# Refining a nanobody against a Chitinophaga DUF4878 protein

The target is a DUF4878 domain-containing protein from Chitinophaga.

Target sequence: MKYLILFCFTLLVTNCDAQTSPVNVVKEYLSAIDSFDYVKAKKLLILNDNNLKSLQNIKKASDSMTPSKRAKYLSNKKVYHFKEEKVSAETAKIIATNNQGDFTVAIVFNLKKVGNKWLINDYTSDI

Starting nanobody, numbered sequentially along the chain: EVQLVESGGGLVQAGGSLRLSCAASGFTSSFIIRTWYRQAPGKEREWVAAINHNGKTRYADSVKGRFTISRDNSKNTVYLQMNSLKPEDTAVYYCNVKDVGLFGPDEEYWGQGTQVTVSS

The two are predicted to dock like this:
């Protein structure tokens, strides 16, 4: 069934491709943040102190968002371009860029394969 | 509402030093890129130095080794230490904040500018 395959593809792309593809893990993480779904976002992270603090800070910012700022955020969602800088059997580096006029912002994601799943080990902005 | 206030500009002789400050308030994101730009008369505004939320810095080639960007998070203030100043550094210097966190809209804020004049 086309819609069953699309629903399974959506879940399997998020679960299978997201967990079996490092670039899809990054896309899913950013999508979860954009949807205020911090339970899903947490599942895509290696649960270390820096990742947990980062997610907590994002959630605090979300909780303090005014209705006006929330409406602006939802109407102007960020558009990222993704590049696989390095991908090996066990580690990956994915760069997400967002161009804002003459200034490009990059987020560098480092991932590790844990069992059969790719998880985000750390990320930071790069100038 | 985000507000940026520059200070520390003035007149200085070539070879001298100035320290610019940019006090900021009203940020809601932890992913902030704080930047100094400058604009000389008749020229386009140009990027000078930037510091991100992790303290990583970057400099324009024309100022490397002479200028240092730094921050004091307790005062929400960014500094530009300008040493070995040259007449070509004469410009209005602008503080800029780009709010580029993973969360919230991308926003960009500018200060009023502070004049730096380097005499020969």
């Amino acid at each position: 069934m086309k819609y069953l395959i699309l629903f399974c593809f959506t879940l399997l792309v998020t679960n299978c491709d997201a967990q079996t593809s490092p670039v899809n893990v990054v896309k899913e993480y950013l999508s979860a943040i954009d949807s205020f779904d911090y339970v899903k976002a947490k599942k895509l992270l290696i649960l270390n102190d820096n990742n947990l603090k980062s997610l907590q800070n994002i959630k605090k910012a979300s909780d303090s968002m005014t209705p006006s700022k929330r409406a602006k955020y939802l109407s102007n969602k960020k558009v990222y371009h993704f590049k696989e800088e390095k991908v090996s059997a066990e580690t990956a580096k994915i760069i997400a860029t967002n161009n804002q006029g003459d200034f490009t912002v990059a987020i560098v994601f480092n991932l590790k394969k844990v069992g059969n799943k790719w998880l985000i080990n750390d990320y930071t902005s790069d100038i | 509402e985000v507000q940026l206030v520059e200070s520390g500009g003035g007149l200085v002789q070539a070879g001298g030093s100035l320290r610019l400050s940019c006090a900021a308030s009203g940020f809601t994101s932890s992913f902030i890129i704080r930047t100094w730009y400058r604009q000389a008369p008749g020229k386009e505004r140009e990027w000078v130095a930037a510091i991100n939320h992790n303290g990583k810095t970057r400099y324009a080639d024309s100022v490397k080794g002479r200028f240092t960007i730094s921050r004091d998070n307790s005062k929400n203030t960014v500094y530009l230490q300008m040493n070995s100043l040259k007449p070509e550094d004469t410009a209005v210097y602008y503080c800029n904040v780009k709010d580029v966190g993973l969360f919230g809209p991308d926003e960009e804020y500018w200060g009023q500018g502070t004049q730096v004049t380097v005499s020969s």

Every structure and binding change here is predicted by a computational model, not measured.

## 1. I33L

I33L is flagged as a possible affinity gain and becomes the running best. The starting binder cannot be placed reliably, whereas the mutant settles with this CDR1 leucine against target F103 and I127. Leucine's shape may suit that hydrophobic patch, though there are no earlier contacts to compare.

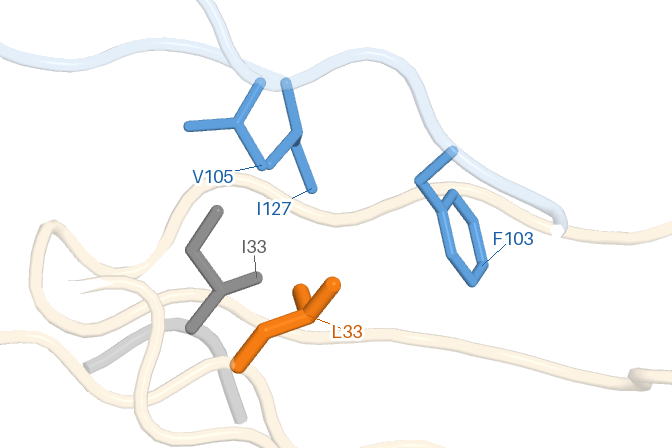
I33L, with the old side chain in gray, the new one in orange, and target F103, V105 and I127 in blue. Dashes in these pictures mark polar contacts in a single prediction; the text counts only contacts that most of the models share.

## 2. N54Y+K98F

With N54Y+K98F, binding is expected to fall far below the running best. Binder N54 in CDR2 hydrogen-bonds to target T124 and the S125 backbone, and binder K98 in CDR3 to the target Q100 backbone. The mutant has no dependable pose. Bulky rings may fit these polar sites poorly, but either replacement could be responsible.

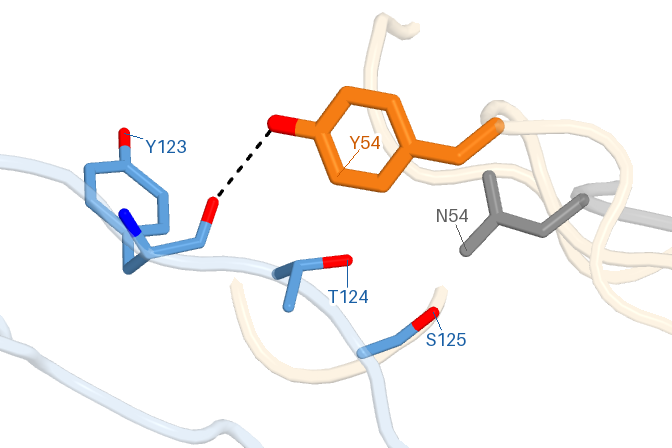
N54Y beside target Y123, T124 and S125.

## 3. N52S

The binder receives N52S, and the predicted outcome is essentially no change. Asparagine and serine both rest against target I127, so this CDR2 position seems to tolerate a smaller polar residue. N52 stays.

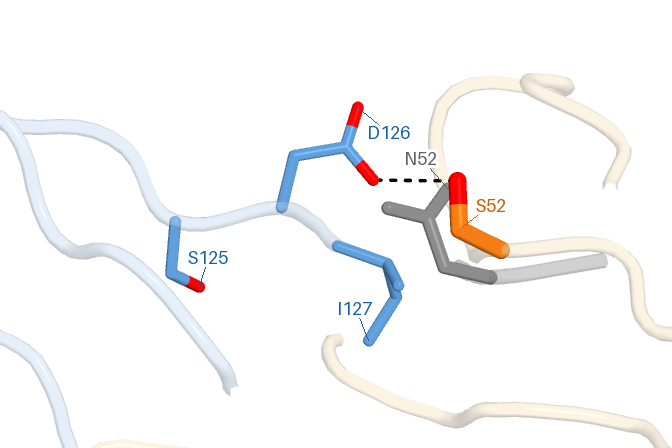
N52S near target S125, D126 and I127.

## 4. G104S

G104S registers as a predicted affinity gain and is carried forward. The CDR3 glycine hydrogen-bonds to target K78 through its backbone, while serine uses its side chain. Binder L102 also gains a backbone bond to K78 and contact with target Y29, although binder D106 loses its links to target K78 and Q100. The benefit may come from reshaping the loop once a flexible glycine is gone.

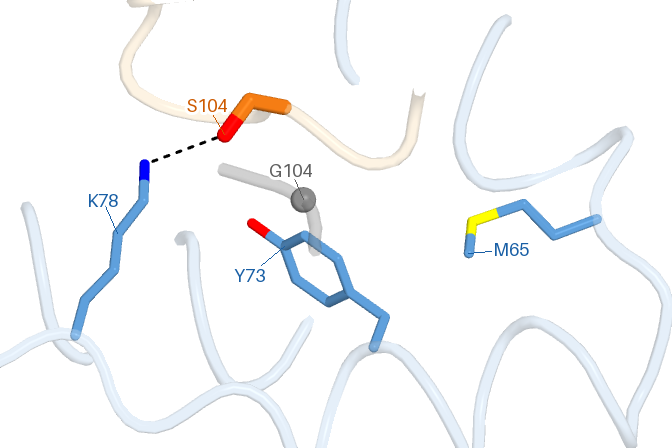
G104S with target M65, Y73 and K78.

## 5. P105F

Once P105F is introduced, binding is expected to decrease, so proline stays. The CDR3 proline touches target M65 and Y73, but phenylalanine keeps only M65, and binder L102 loses its backbone bond to target K78. The large ring may push the loop out of position.

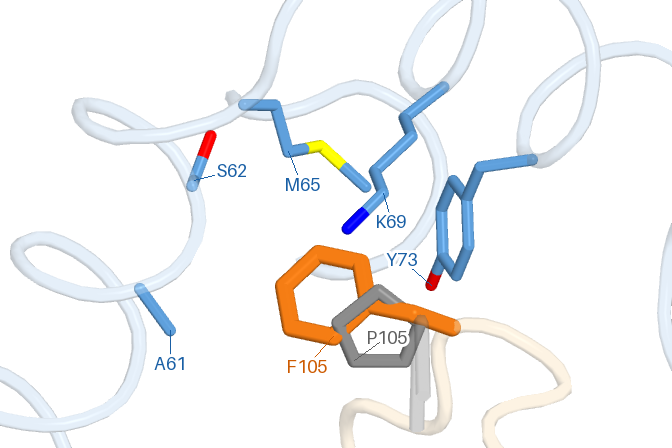
P105F among target A61, S62, M65, K69 and Y73.

## 6. A50G+P105F

The change A50G+P105F brings a steep predicted decline and leaves the binder without a reliable placement. In the running best, A50 in CDR2 lies against target F103, and binder P105 against target M65 and Y73. Since P105F alone retains a pose, removing alanine's methyl group appears to add to the damage.

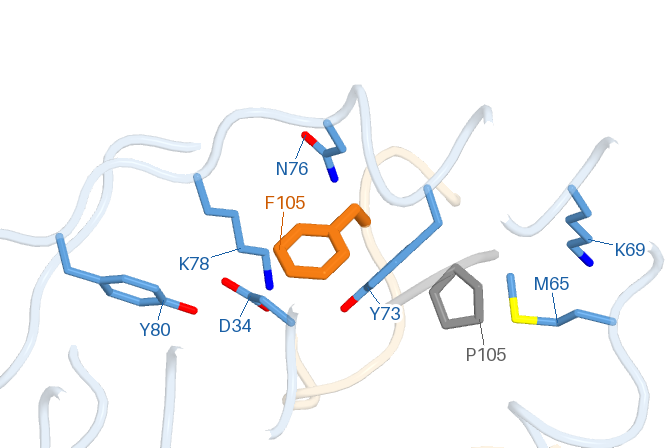
P105F laid onto the earlier design's pose, near target M65, K69, Y73 and K78.

## 7. A50F+V100T

A50F+V100T is flagged as roughly neutral for predicted affinity and is not kept. Binder F50 retains target F103 and reaches I127, which binder R58 no longer packs against. In CDR3, T100 preserves valine's contact with target V105 and bonds to target S125 through its side chain instead of its backbone. These trades may simply balance.

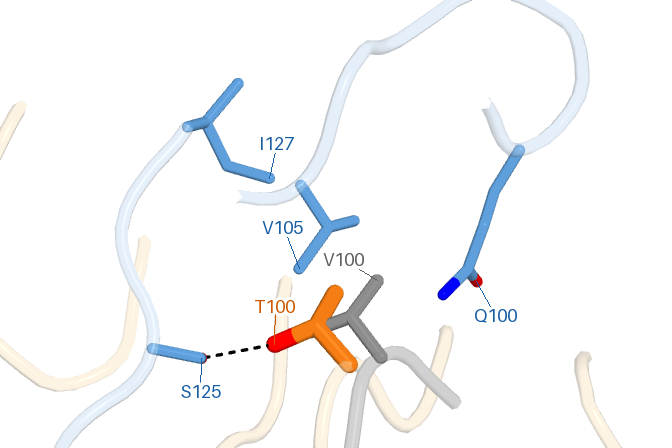
V100T with target Q100, V105, S125 and I127.

## 8. L33Y+F103I

With L33Y+F103I, binding is expected to drop sharply. Binder Y33 keeps leucine's partners and adds target V105 and a bond to the D126 backbone. However, binder T35 loses target F103, and binder W47 loses target D102, perhaps because tyrosine crowds the area.

In CDR3, the binder's own F103 fills a largely hydrophobic pocket formed by target I33, F36, I58, A61, S62, M65 and Y73. Isoleucine reaches all but I33. The effects of the two replacements cannot be separated.

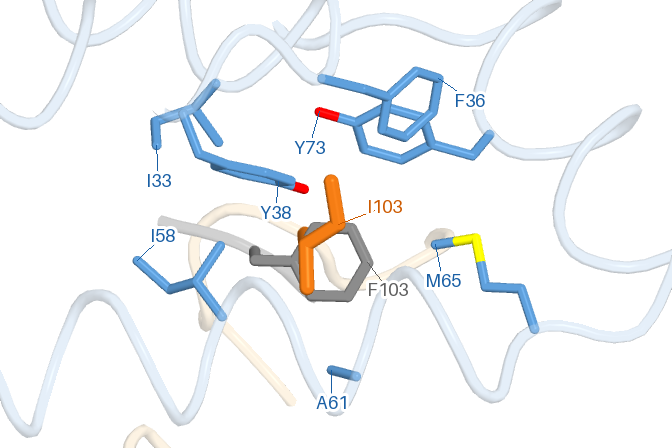
Binder F103I among target I33, F36, I58, M65 and Y73.

## 9. H53K+F103L

The binder takes on H53K+F103L, and the modelled result is a large decline. H53 in CDR2 hydrogen-bonds to target T124 and leans on S125, while lysine only grazes S125. Leucine at binder position 103 gives up target A61 and M65, and binder S104 loses its bond to target K78. Both loops thus shed contacts.

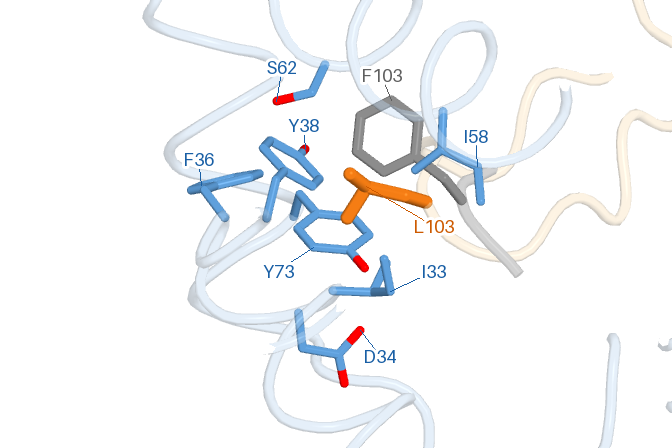
Binder F103L among target I33, F36, I58, S62 and Y73.

## 10. H53G+F103L

H53G+F103L comes out about even in predicted affinity, so the running best stands. Glycine keeps none of histidine's contacts, and leucine again misses target A61 and M65. This mutant differs from the previous one only at position 53, which points to lysine as the liability there. Its length or charge may cost more than having no side chain.

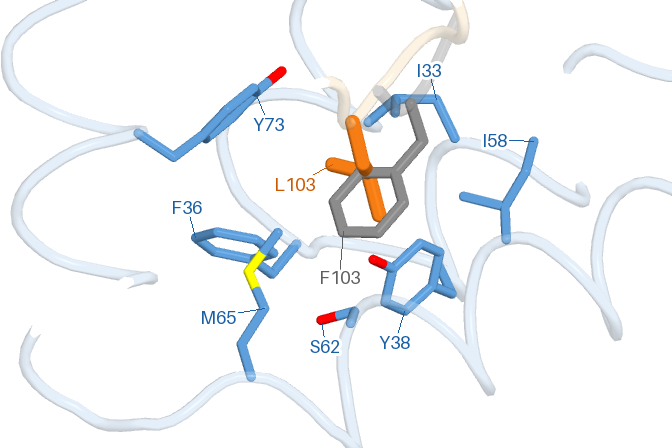
Binder F103L with target I33, F36, I58, M65 and Y73.

## 11. T35H+D106E

Once T35H+D106E is made, binding is expected to decrease greatly, and no trustworthy pose emerges. In the running best, T35 in CDR1 touches target F103, and D106 in CDR3 forms a salt bridge with target K69. Histidine may be too bulky or glutamate too long, but this mutant cannot tell us which.

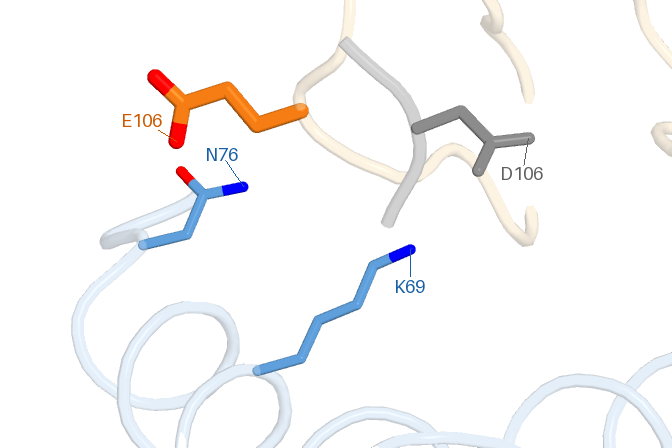
D106E laid onto the earlier design's pose, beside target K69 and N76.

## 12. S104A

The replacement S104A leaves computed binding about the same, and serine stays. Alanine cannot make serine's hydrogen bond to target K78 and only brushes K78 and Y73. That suggests the earlier G104S gain owes more to replacing glycine than to adding a hydroxyl.

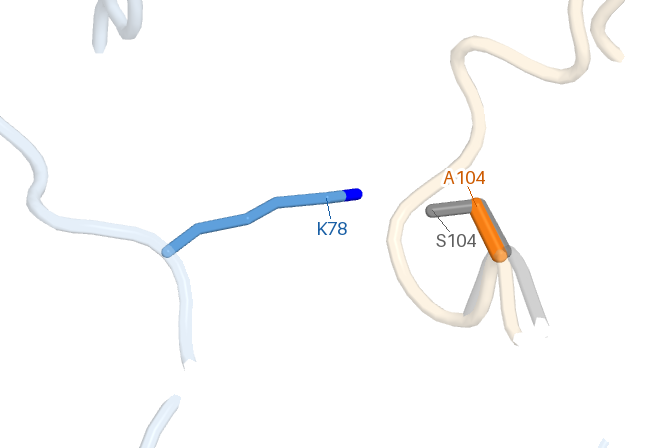
S104A beside target K78.

## 13. F31D+P105V

F31D+P105V is flagged as a predicted affinity gain, and both replacements are kept. In CDR1, aspartate gives up phenylalanine's contact with target Y123 and finds no steady partner. Binder V105 keeps target Y73 and exchanges M65 for K69 and K72, whose long side chains offer nonpolar surface.

Binder L102 meanwhile leaves target Y29 for I33 and I58, and its backbone bonds to Y73. CDR3 may be better seated, but neither replacement can take sole credit.

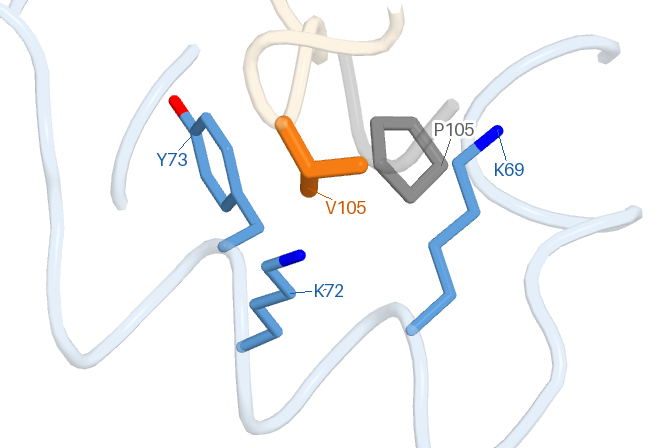
P105V with the old binder laid onto the new pose, beside target K69, K72 and Y73.

## 14. K98R+F103V

With K98R+F103V, binding is expected to increase, and the pair joins the running best. Arginine lies against target Q100, where lysine bonded to the backbone. Valine keeps target I58, A61, M65 and Y73 but releases I33, F36 and S62. Binder L102 shifts from target I33 to L30 and Y123. A smaller residue at 103 may let its neighbor settle differently, though arginine could equally explain the gain.

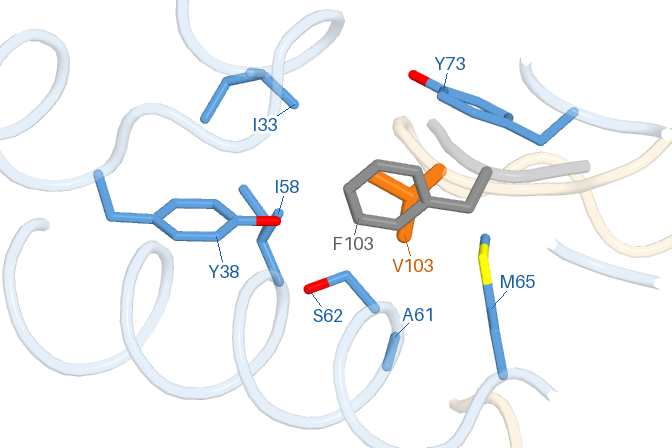
Binder F103V among target I33, I58, A61, M65 and Y73.

## 15. L33W+V103W

The binder receives L33W+V103W, and the predicted outcome is a decline. W33 touches target F103 and I127 as leucine does, while binder W103 gains target I33 but loses A61 and M65. Binder T35 and W47 part from target F103, and binder N52 from I127. The large rings may displace their neighbors, outweighing a new salt bridge from binder K56 to target D126.

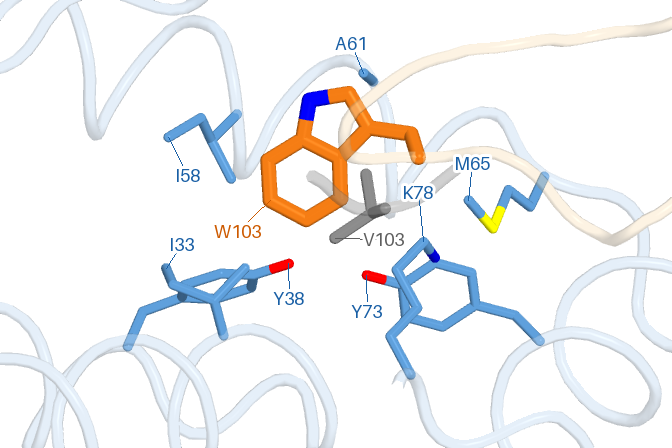
V103W among target I33, I58, A61, M65 and Y73.

## 16. N52Y+D99T

N52Y+D99T registers as a large predicted affinity loss. Tyrosine contacts target D126 and I127 but lacks asparagine's bond to the S125 backbone, and binder N54 loses its bond to target T124. In CDR3, D99 only skims target Q100, and threonine has no lasting contact. Disrupted CDR2 hydrogen bonding is a plausible cause, though D99T could also alter loop shape.

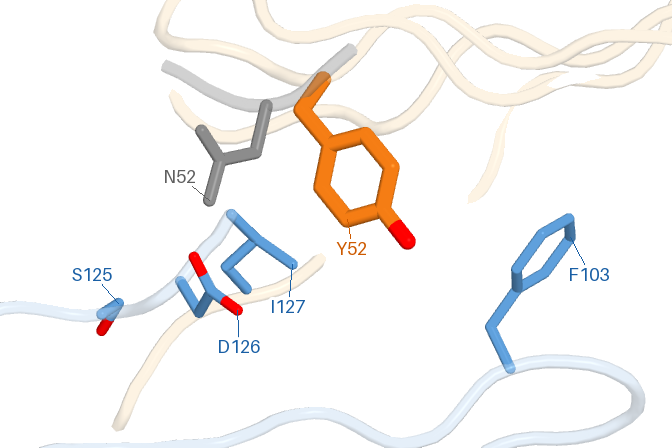
N52Y near target F103, S125, D126 and I127.

## 17. T35S

Once T35S is introduced, binding is expected to decrease, so threonine stays. Threonine sits against target F103, which serine hardly reaches, and binder W47 loses contact with target D102. The missing methyl group probably helps fill the space beside the target's ring.

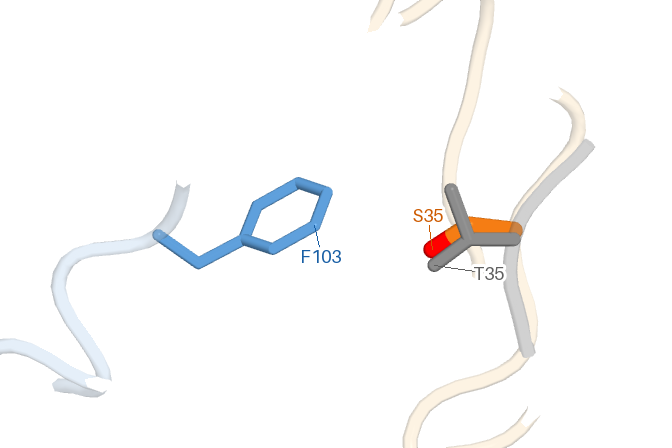
T35S beside target F103.

## What this target wants from a binder

The best design overall is mutant 14, which carries F31D+I33L+K98R+F103V+G104S+P105V. It is predicted to bind far better than the start, with moderate confidence in the modelled interface.

Final sequence: EVQLVESGGGLVQAGGSLRLSCAASGFTSSDILRTWYRQAPGKEREWVAAINHNGKTRYADSVKGRFTISRDNSKNTVYLQMNSLKPEDTAVYYCNVRDVGLVSVDEEYWGQGTQVTVSS

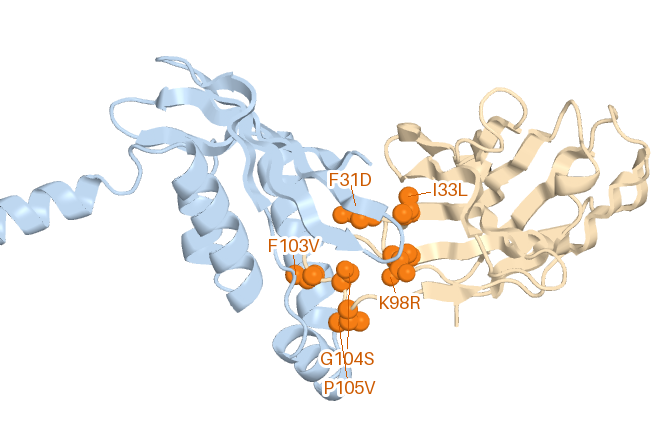
The final complex, with the target in pale blue, the binder in pale orange, and side chains that differ from the start as orange spheres.

Around target F103 and I127, the predictions favor close packing by modest side chains: binder L33, T35 and A50, supported by framework W47. Nearby they favor hydrogen-bonding residues, with binder N52 and N54 engaging the target strand at T124 and S125. Binder Y37 bonds to target D102, and binder R58 to the I127 backbone.

Against the target's helices, the predictions favor aliphatic CDR3 residues. Binder L102 meets target L30 and the strand residue Y123, binder V103 covers target I58, A61, M65 and Y73, and binder V105 lies along target K69, K72 and Y73. Serine or alanine suits position 104. The loop's backbone bonds to target K78, while binder R98 rests on target Q100 and binder E107 pairs with target K69.

The predictions disfavor serine at binder position 35, phenylalanine at 105 and, in the combinations tried, glycine at 50 and lysine at 53. Large aromatics at 33, 52, 54 or 98 and tryptophan at 103 also accompany predicted losses, but each comes with a second replacement, so those warnings are less certain.